# Reading a minibinder's interface, edit by edit

The starting design is a 91-residue minibinder that lies against a largely loop-and-strand surface of a bacterial cysteine-rich CPCC domain-containing protein.

Target sequence: MNEPHPCPCCGYLQFSEPPGSYDICPICFWEDDGLQLEFATTLEGGANHITLLEAQRNYRRFGACVESMRASVRAATSDDARDPTWRPIDPEQDSFADWDEDARERAPAGADRYYWRPTFWRRAR

Starting binder sequence: MKIRRIYREDGLIIFEYEDGTTEPAPGLAFYDADTGEPVQVREALDIILSAREFEAEAEPVSENRLRVLVTVIDAEGRTHRYVALALRVPQ

Computed backbone of the complex, before any changes:
């Protein structure tokens, strides 16, 4: 039995699987590319053409990960559960591997891949 | 490189080549090969993983990227042609 998982772009528990499902979040339109979560500040051109960092900024600005998908998403309501610990990326404090320099450094099997949690495998520095 | 099978294992898409070797293909982007329009990865994978007929060939385009031409015939007999860009993790 799978527990719901957060969309990292908007924090809502919209995914049925851990990172890498390629589910599309109905609230922000982020497609669950696990590599773009892992290299969240540098990797563009995966399932989403922009980085997770930029997608989060867009969601705050206009309610979708990219402007062209504003009409394809639905606004969150009080019925939508959110991970209560989720927050946007803080580029000053959160530590991500750099796709261009550190792509060989991958999260170990079973690691917590959600950057906002205290158990995150790379821990914010 | 001819891809014999594409499958999902442990949250990753895996390419299995005709020589039996495999590699993960995290970070996929798909495009319609005829129009160049982007296609949602989930939609393309649903078609590919359930295809009646499948043919795919990968070409390295850099250390970290593969270009993959995919032709499938779906359950209704329709042909889909995709260009996929797959991100690969260096060994």
């Amino acid at each position: 039995m799978n527990e719901p998982h957060p969309c990292p772009c908007c924090g809502y528990l919209q995914f049925s699987e851990p990172p890498g499902s390629y589910d599309i979040c109905p609230i922000c339109f982020w497609e669950d590319d696990g590599l773009q979560l892992e290299f969240a500040t540098t990797l563009e051109g995966g399932a989403n053409h922009i980085t997770l960092l930029e997608a989060q900024r867009n969601y705050r600005r206009f309610g979708a990960c990219v402007e062209s998908m504003r009409a394809s998403v639905r606004a969150a309501t009080s019925d939508d559960a959110r991970d209560p610990t989720w927050r946007p990326i803080d580029p000053e404090q959160d530590s991500f591997a750099d796709w261009d320099e550190d792509a060989r450094e991958r999260a170990p099997a079973g690691a917590d891949r959600y950057y906002w949690r205290p158990t995150f495998w790379r821990r914010a520095r | 490189m001819k891809i014999r099978r594409i499958y999902r294992e442990d949250g990753l898409i895996i390419f299995e080549y005709e020589d039996g070797t495999t590699e993960p293909a995290p970070g996929l982007a798909f495009y319609d090969a005829d129009t160049g329009e982007p296609v949602q990865v989930r939609e393309a994978l649903d078609i590919i993983l359930s295809a009646r007929e499948f043919e795919a060939e990968a070409e390295p385009v850099s250390e970290n990227r593969l270009r993959v031409l995919v032709t499938v015939i779906d359950a209704e007999g329709r042909t889909h042609r995709y260009v996929a860009l797959a991100l690969r993790v260096p060994q």

Every structure and effect described here comes from computational prediction, not measurement.

The binder's fourth strand forms backbone hydrogen bonds with target Y22 and A47. From its first helix, V41, R42 and L45 gather around that same tyrosine, while the backbones of V41 and R42 bond to target E31. Binder L87 rests on a hydrophobic patch formed by target L35, L43 and W99. All edits are to the binder, and each round starts from the best design so far.

## Round 1: Q40E, V41H and L87M

Loop residue Q40 lies against target I24. V41, in the helix, contacts target Y22, E31 and A47, and L87, on strand 7, covers the hydrophobic patch. If the design acquires these edits, which way does predicted binding move?

Result: Downward, most likely. The variant has no reliable placement on the target. A new negative charge near target E31 or a bulkier ring at position 41 could be responsible, but the three effects cannot be separated.

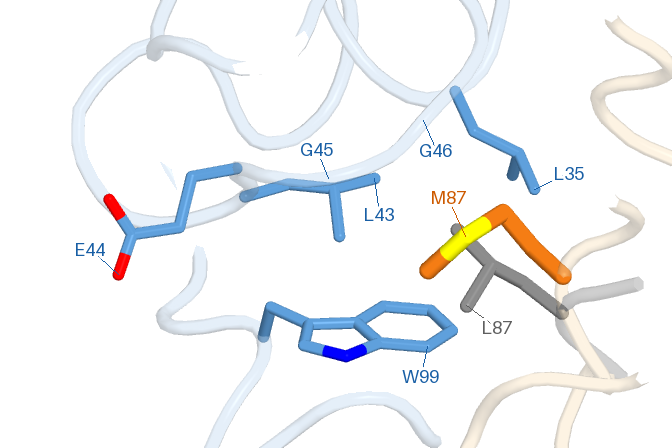
L87M near target L35, L43 and W99, with the old side chain gray, the new one orange and target residues blue. In every panel, a dashed line is a polar contact in that particular model; some don't hold up in repeat predictions, and the text doesn't count them.

## Round 2: I73T

I73 sits on strand 6 and makes no lasting contact with the target. Is the threonine version predicted to be a better binder?

Result: Yes, it is modelled as better, and I73T is kept. T73 makes no lasting contact either, so the interface does not explain the gain. Threonine suits strands and is more polar than isoleucine, which may help the binder's own fold.

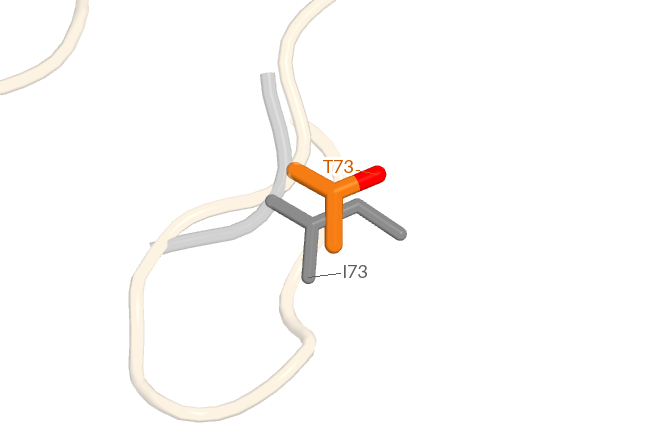
I73T, with no target residue close enough to draw.

## Round 3: Q40Y, V41F and L45V

Q40 touches target I24, while helix residues V41 and L45 both press on target Y22. Is this variant expected to bind more tightly than the best design so far?

Result: No, it is predicted to bind far less tightly, and its position becomes uncertain. Two aromatic rings may crowd a close-fitting region, while the shorter valine may fall short of Y22.

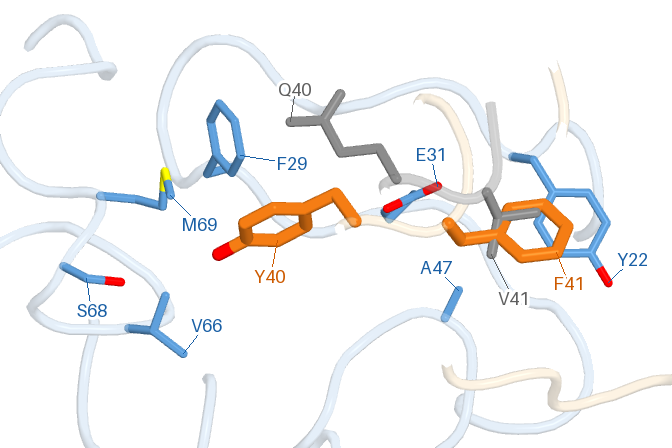
V41F and Q40Y near target Y22, F29, E31 and A47.

## Round 4: A29Y, R42S and L87I

A29, on strand 4, sits against target G46. Helix residue R42 leans on target Y22 and pairs with target D23, and L87 occupies the hydrophobic patch. True or false: these edits weaken predicted binding.

Result: True, and by a large margin. No dependable bound arrangement emerges. Tyrosine may not fit where alanine approaches the target's backbone, and serine lacks arginine's reach and charge, though no single edit can be blamed.

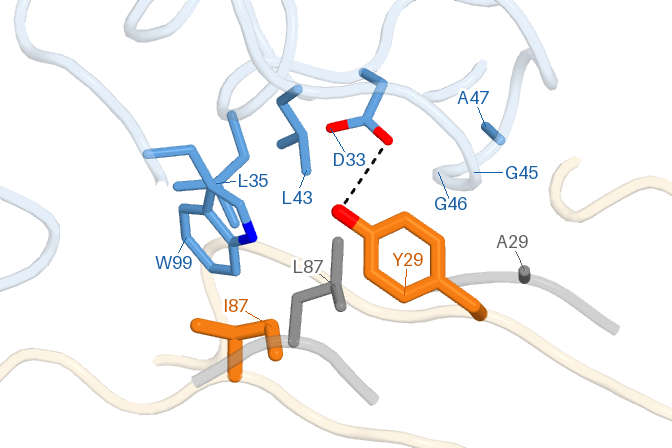
L87I and A29Y near target L35, L43, G46 and W99.

## Round 5: G27L, Y31F and R42N

On strand 4, G27 grazes target Y22, D33 and L35, while Y31 has no persistent contact. R42 engages target Y22, D23 and E31. Should this variant be a priority to make?

Result: No, predicted binding falls sharply. The binder's placement is again unclear. Leucine adds bulk where the strand runs close to the target, and asparagine cannot form arginine's salt bridge. Either could contribute.

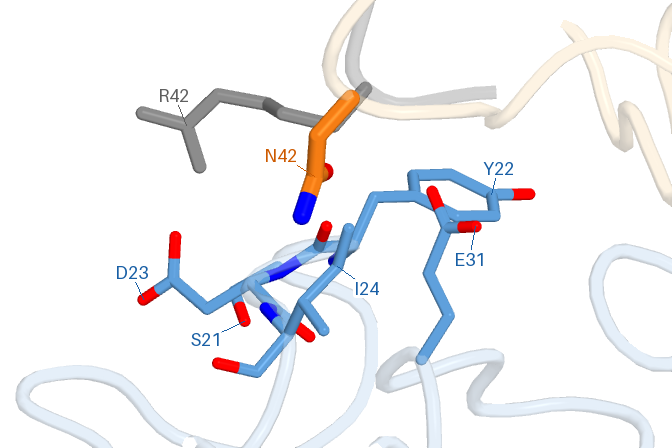
R42N, laid onto the earlier design's pose, near target Y22, D23 and E31.

## Round 6: D10N

D10 lies in a loop, without steady contact with the target, and asparagine removes its negative charge while keeping its size. Is the predicted outcome better, worse or a tie?

Result: A tie, so D10 stays. N10 does not engage the target either, consistent with a mild change outside the interface.

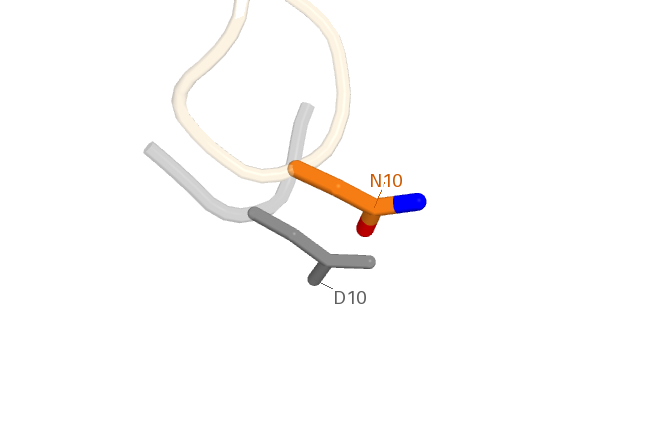
D10N, with no target residue within drawing range.

## Round 7: I13K

I13, on strand 2, has no consistent target contact. If it becomes lysine, which way does predicted binding move?

Result: Steeply downward, with no trustworthy placement on the target. Lost contacts cannot account for this. A long, charged side chain may disturb the binder's sheet or its approach to the target.

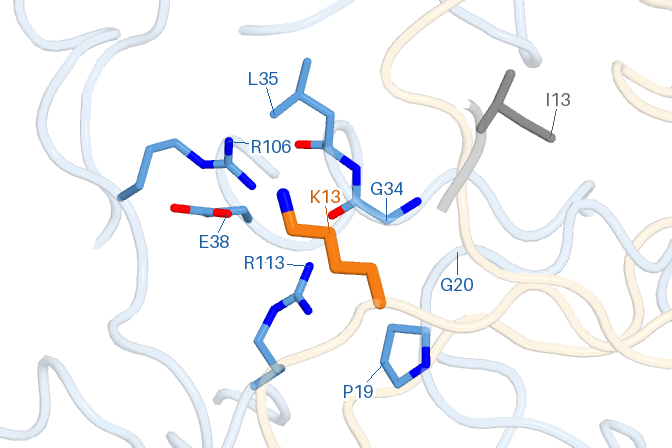
I13K, laid onto the earlier design's pose, with target P19, G20, L35 and R106 among the residues shown.

## Round 8: I13T and R65E

Neither I13 nor R65, on strand 6, holds a contact with the target. Does this pair of edits make a better binder in the prediction?

Result: Yes, and both are carried forward. T13 just brushes target Y22, and E65 has no steady partner. Elsewhere, binder R8 gains a hydrogen bond to the backbone of target G20. R42 gains one to the backbone of target S21 and gives up its salt bridge with D23.

The benefit may come from this resettling, and it belongs to the pair. Unlike lysine, threonine keeps isoleucine's compact, branched shape, which may be why position 13 accepts it.

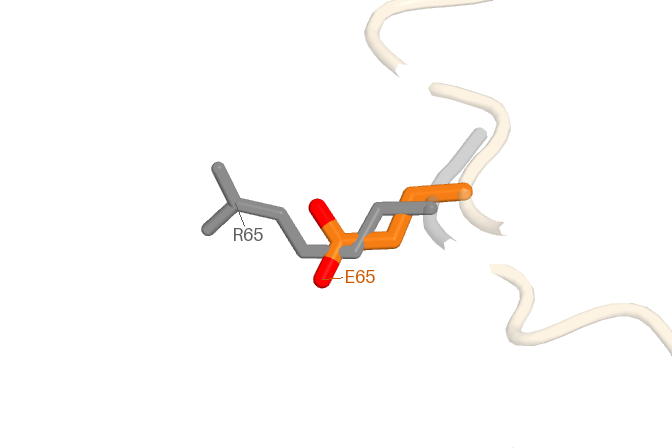
R65E, with no target residue near enough to appear.

## Round 9: R8N

R8, on strand 1, now reaches the backbone of target G20. Is the asparagine variant expected to bind more tightly?

Result: No, less tightly in the model. N8 has no stable contact, probably because it is too short. Binder A29 also leaves target G46, and binder E63 loses a salt bridge with target R104. New contacts from binder P26 to target Y22 and binder V89 to target R106 do not appear to compensate.

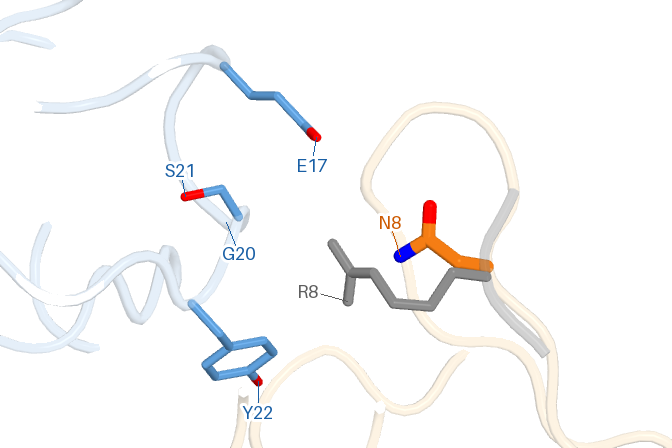
R8N near target E17, G20, S21 and Y22.

## Round 10: D10N

The same loop edit returns, now in a design carrying T13 and E65. D10 still has no regular target partner. True or false: D10N weakens predicted binding.

Result: False, predicted binding strengthens, and D10N is kept. N10 remains out of contact, but binder V89 now settles against target R104 and R106. The link between these changes is unclear. The contrast with round 6 suggests that an edit's effect can depend on the surrounding sequence.

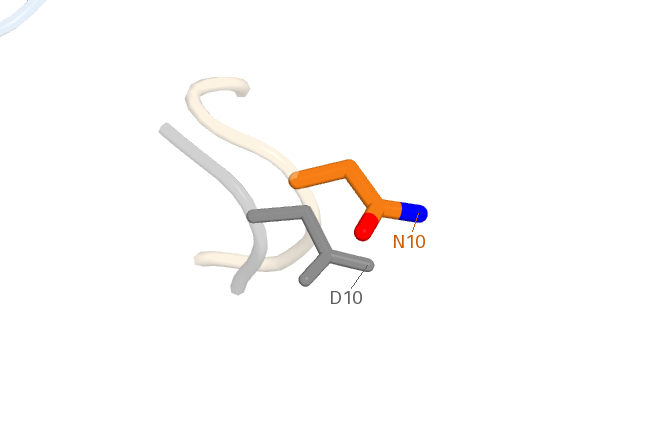
D10N, with no target residue close enough to show.

## Round 11: L87E

L87 rests on target L35, L43 and W99. Does a variant with glutamate here deserve priority?

Result: No, expected binding drops heavily, and the binder finds no convincing position. Placing a charge against two leucines and a tryptophan probably costs both hydrophobic contact and the carboxylate's favorable interactions with water.

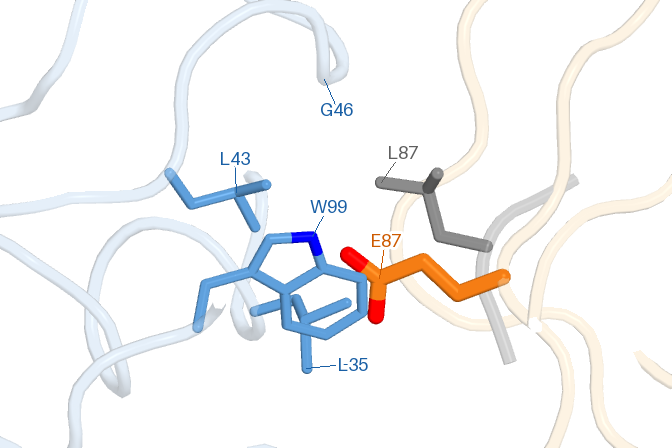
L87E, laid onto the earlier design's pose, near target L35, L43, G46 and W99.

## Round 12: R8T

R8 still donates its hydrogen bond to the backbone of target G20. Is threonine predicted to be better, worse or a tie?

Result: Much worse. T8 holds no contact with the target. Both asparagine and threonine are polar, yet both lose the bond, suggesting that arginine's length, and perhaps its charge, matters here.

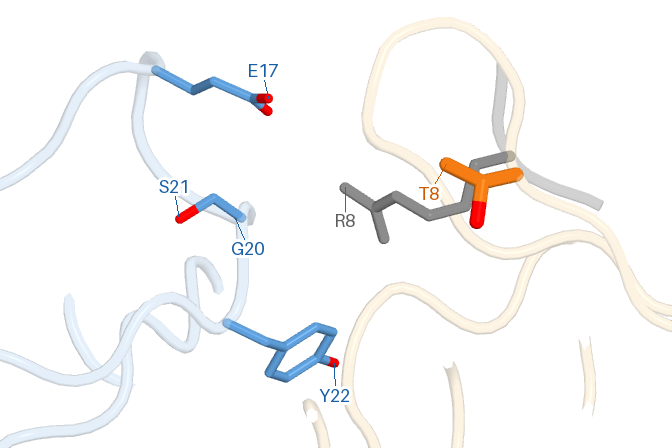
R8T near target E17, G20, S21 and Y22.

## Round 13: L45F

L45 extends from the helix to target Y22. With phenylalanine in its place, where does predicted binding go?

Result: Far downward, and the bound arrangement becomes doubtful. Aromatic rings can stack well, but this space may suit leucine's size and flexibility better. The smaller valine also appears in a losing variant, in round 3, although alongside other edits.

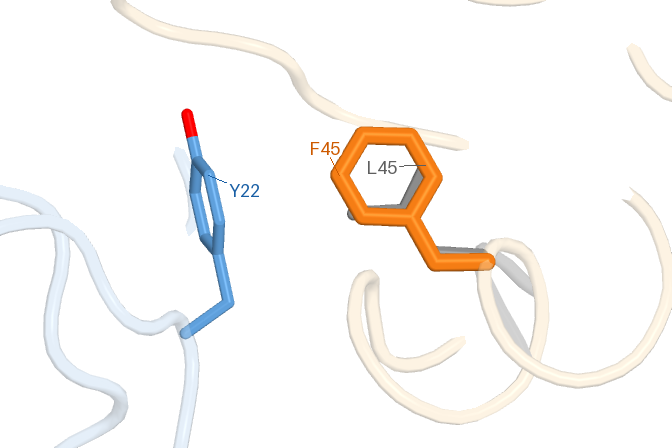
L45F beside target Y22.

## Round 14: N64Q, R88L and P90S

All three positions lie in loops. N64 rests against target W99, R88 only skims it, and P90 lightly touches target R104. Is the edited version predicted to be the better binder?

Result: Yes, and all three edits are kept. L88 nestles against target L35, F39, W99 and R106. Q64 only grazes target R104, and S90 has no lasting contact. Binder R42 adds contact with target I24, while L87 leaves target L43 and V89 leaves target R104 and R106.

Leucine plausibly suits this mostly hydrophobic surface better than an arginine beside the target's own arginines, but R88L is not tested alone.

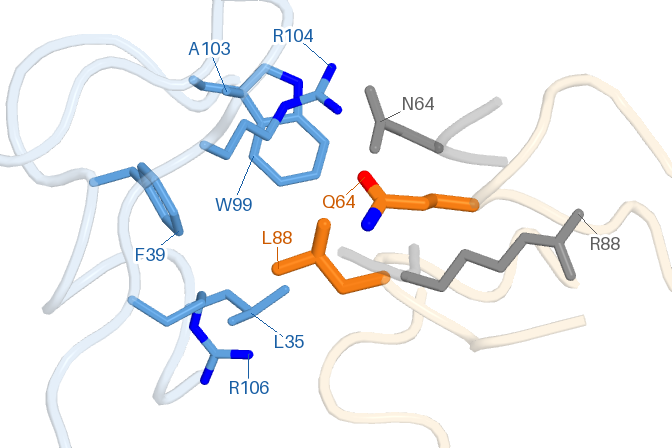
R88L and N64Q near target L35, F39, W99, R104 and R106.

## Round 15: L28F, A29K and E65V

On strand 4, L28 lies against target Y22 and bonds through its backbone to Y22 and A47, while A29 meets target G46. E65 now forms a salt bridge with target R104. Is this variant expected to bind more tightly?

Result: No, predicted binding is much weaker, with no reliable placement. Larger side chains may push the strand away from its hydrogen-bond partners, and valine cannot pair with R104. Their individual shares are unknown.

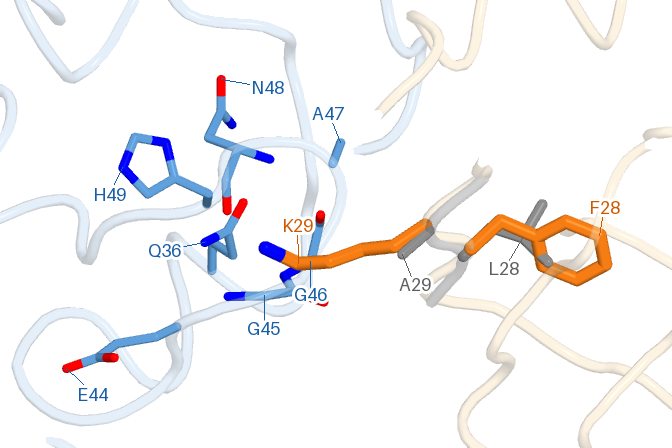
L28F and A29K, laid onto the earlier design's pose, near target G45, G46, A47 and N48.

## Round 16: P26Y, Q40R and Q64N

Among these loop residues, P26 contacts target L35, Q40 contacts target I24, and Q64 just reaches target R104. True or false: these edits weaken predicted binding.

Result: True, modelled binding weakens, so they are dropped. Y26 touches target L35 and R106. R40 lies against target I24, F29 and E31, forming a salt bridge with E31 and a hydrogen bond with target N48. N64 still only grazes R104.

Binder L87 regains target L43, and V89 meets target L35 and R106, but L88 loses L35, W99 and R106. The tyrosine may displace L88, at a cost that outweighs the attractive new contacts.

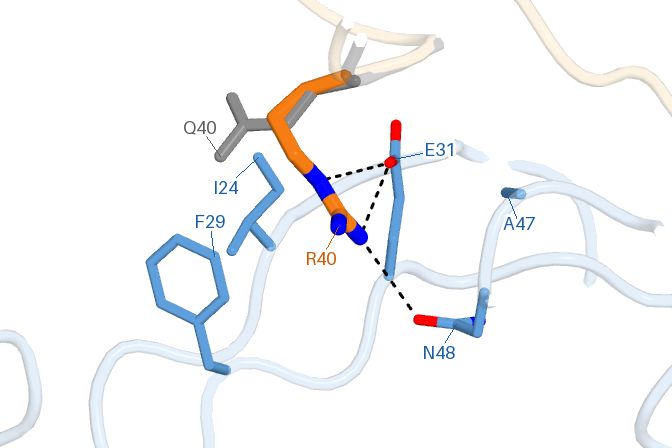
Q40R near target I24, F29, E31, A47 and N48.

## The best design and what the target wants

The best design overall comes from round 14 and carries D10N, I13T, N64Q, R65E, I73T, R88L and P90S. It is predicted to bind far better than the start, with a confidently modelled interface.

Final binder sequence: MKIRRIYRENGLTIFEYEDGTTEPAPGLAFYDADTGEPVQVREALDIILSAREFEAEAEPVSEQELRVLVTVTDAEGRTHRYVALALLVSQ

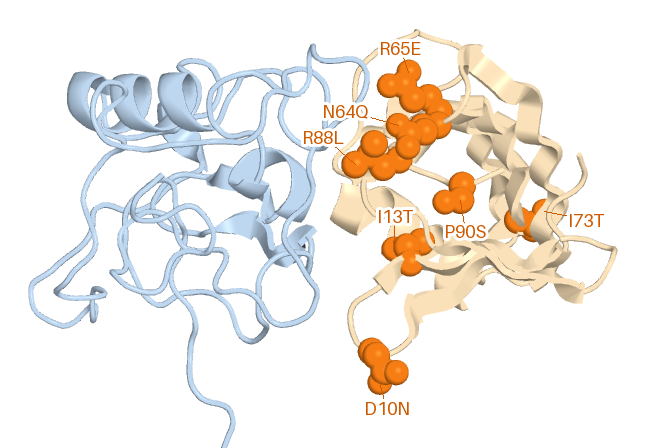
The final complex, with the target pale blue, the binder pale orange and side chains that differ from the start as orange spheres.

The predictions favor a close fit around target Y22. Binder L28, V41 and L45 supply aliphatic side chains, and the backbones of L28, V41 and R42 provide hydrogen bonds to target Y22, A47 and E31. Keeping G27 and A29 small also looks prudent, although that evidence comes from combined edits.

They also favor leucines at binder positions 87 and 88, which together cover target L35, F39 and W99. Long arginines at binder positions 8 and 42 reach the backbone of target G20 and S21, and binder E65 complements target R104.

The predictions argue against glutamate at binder position 87, lysine at 13, phenylalanine at 45 and short polar replacements at 8. New contacts elsewhere are best judged by whether the binder keeps its hold on Y22 and the hydrophobic patch.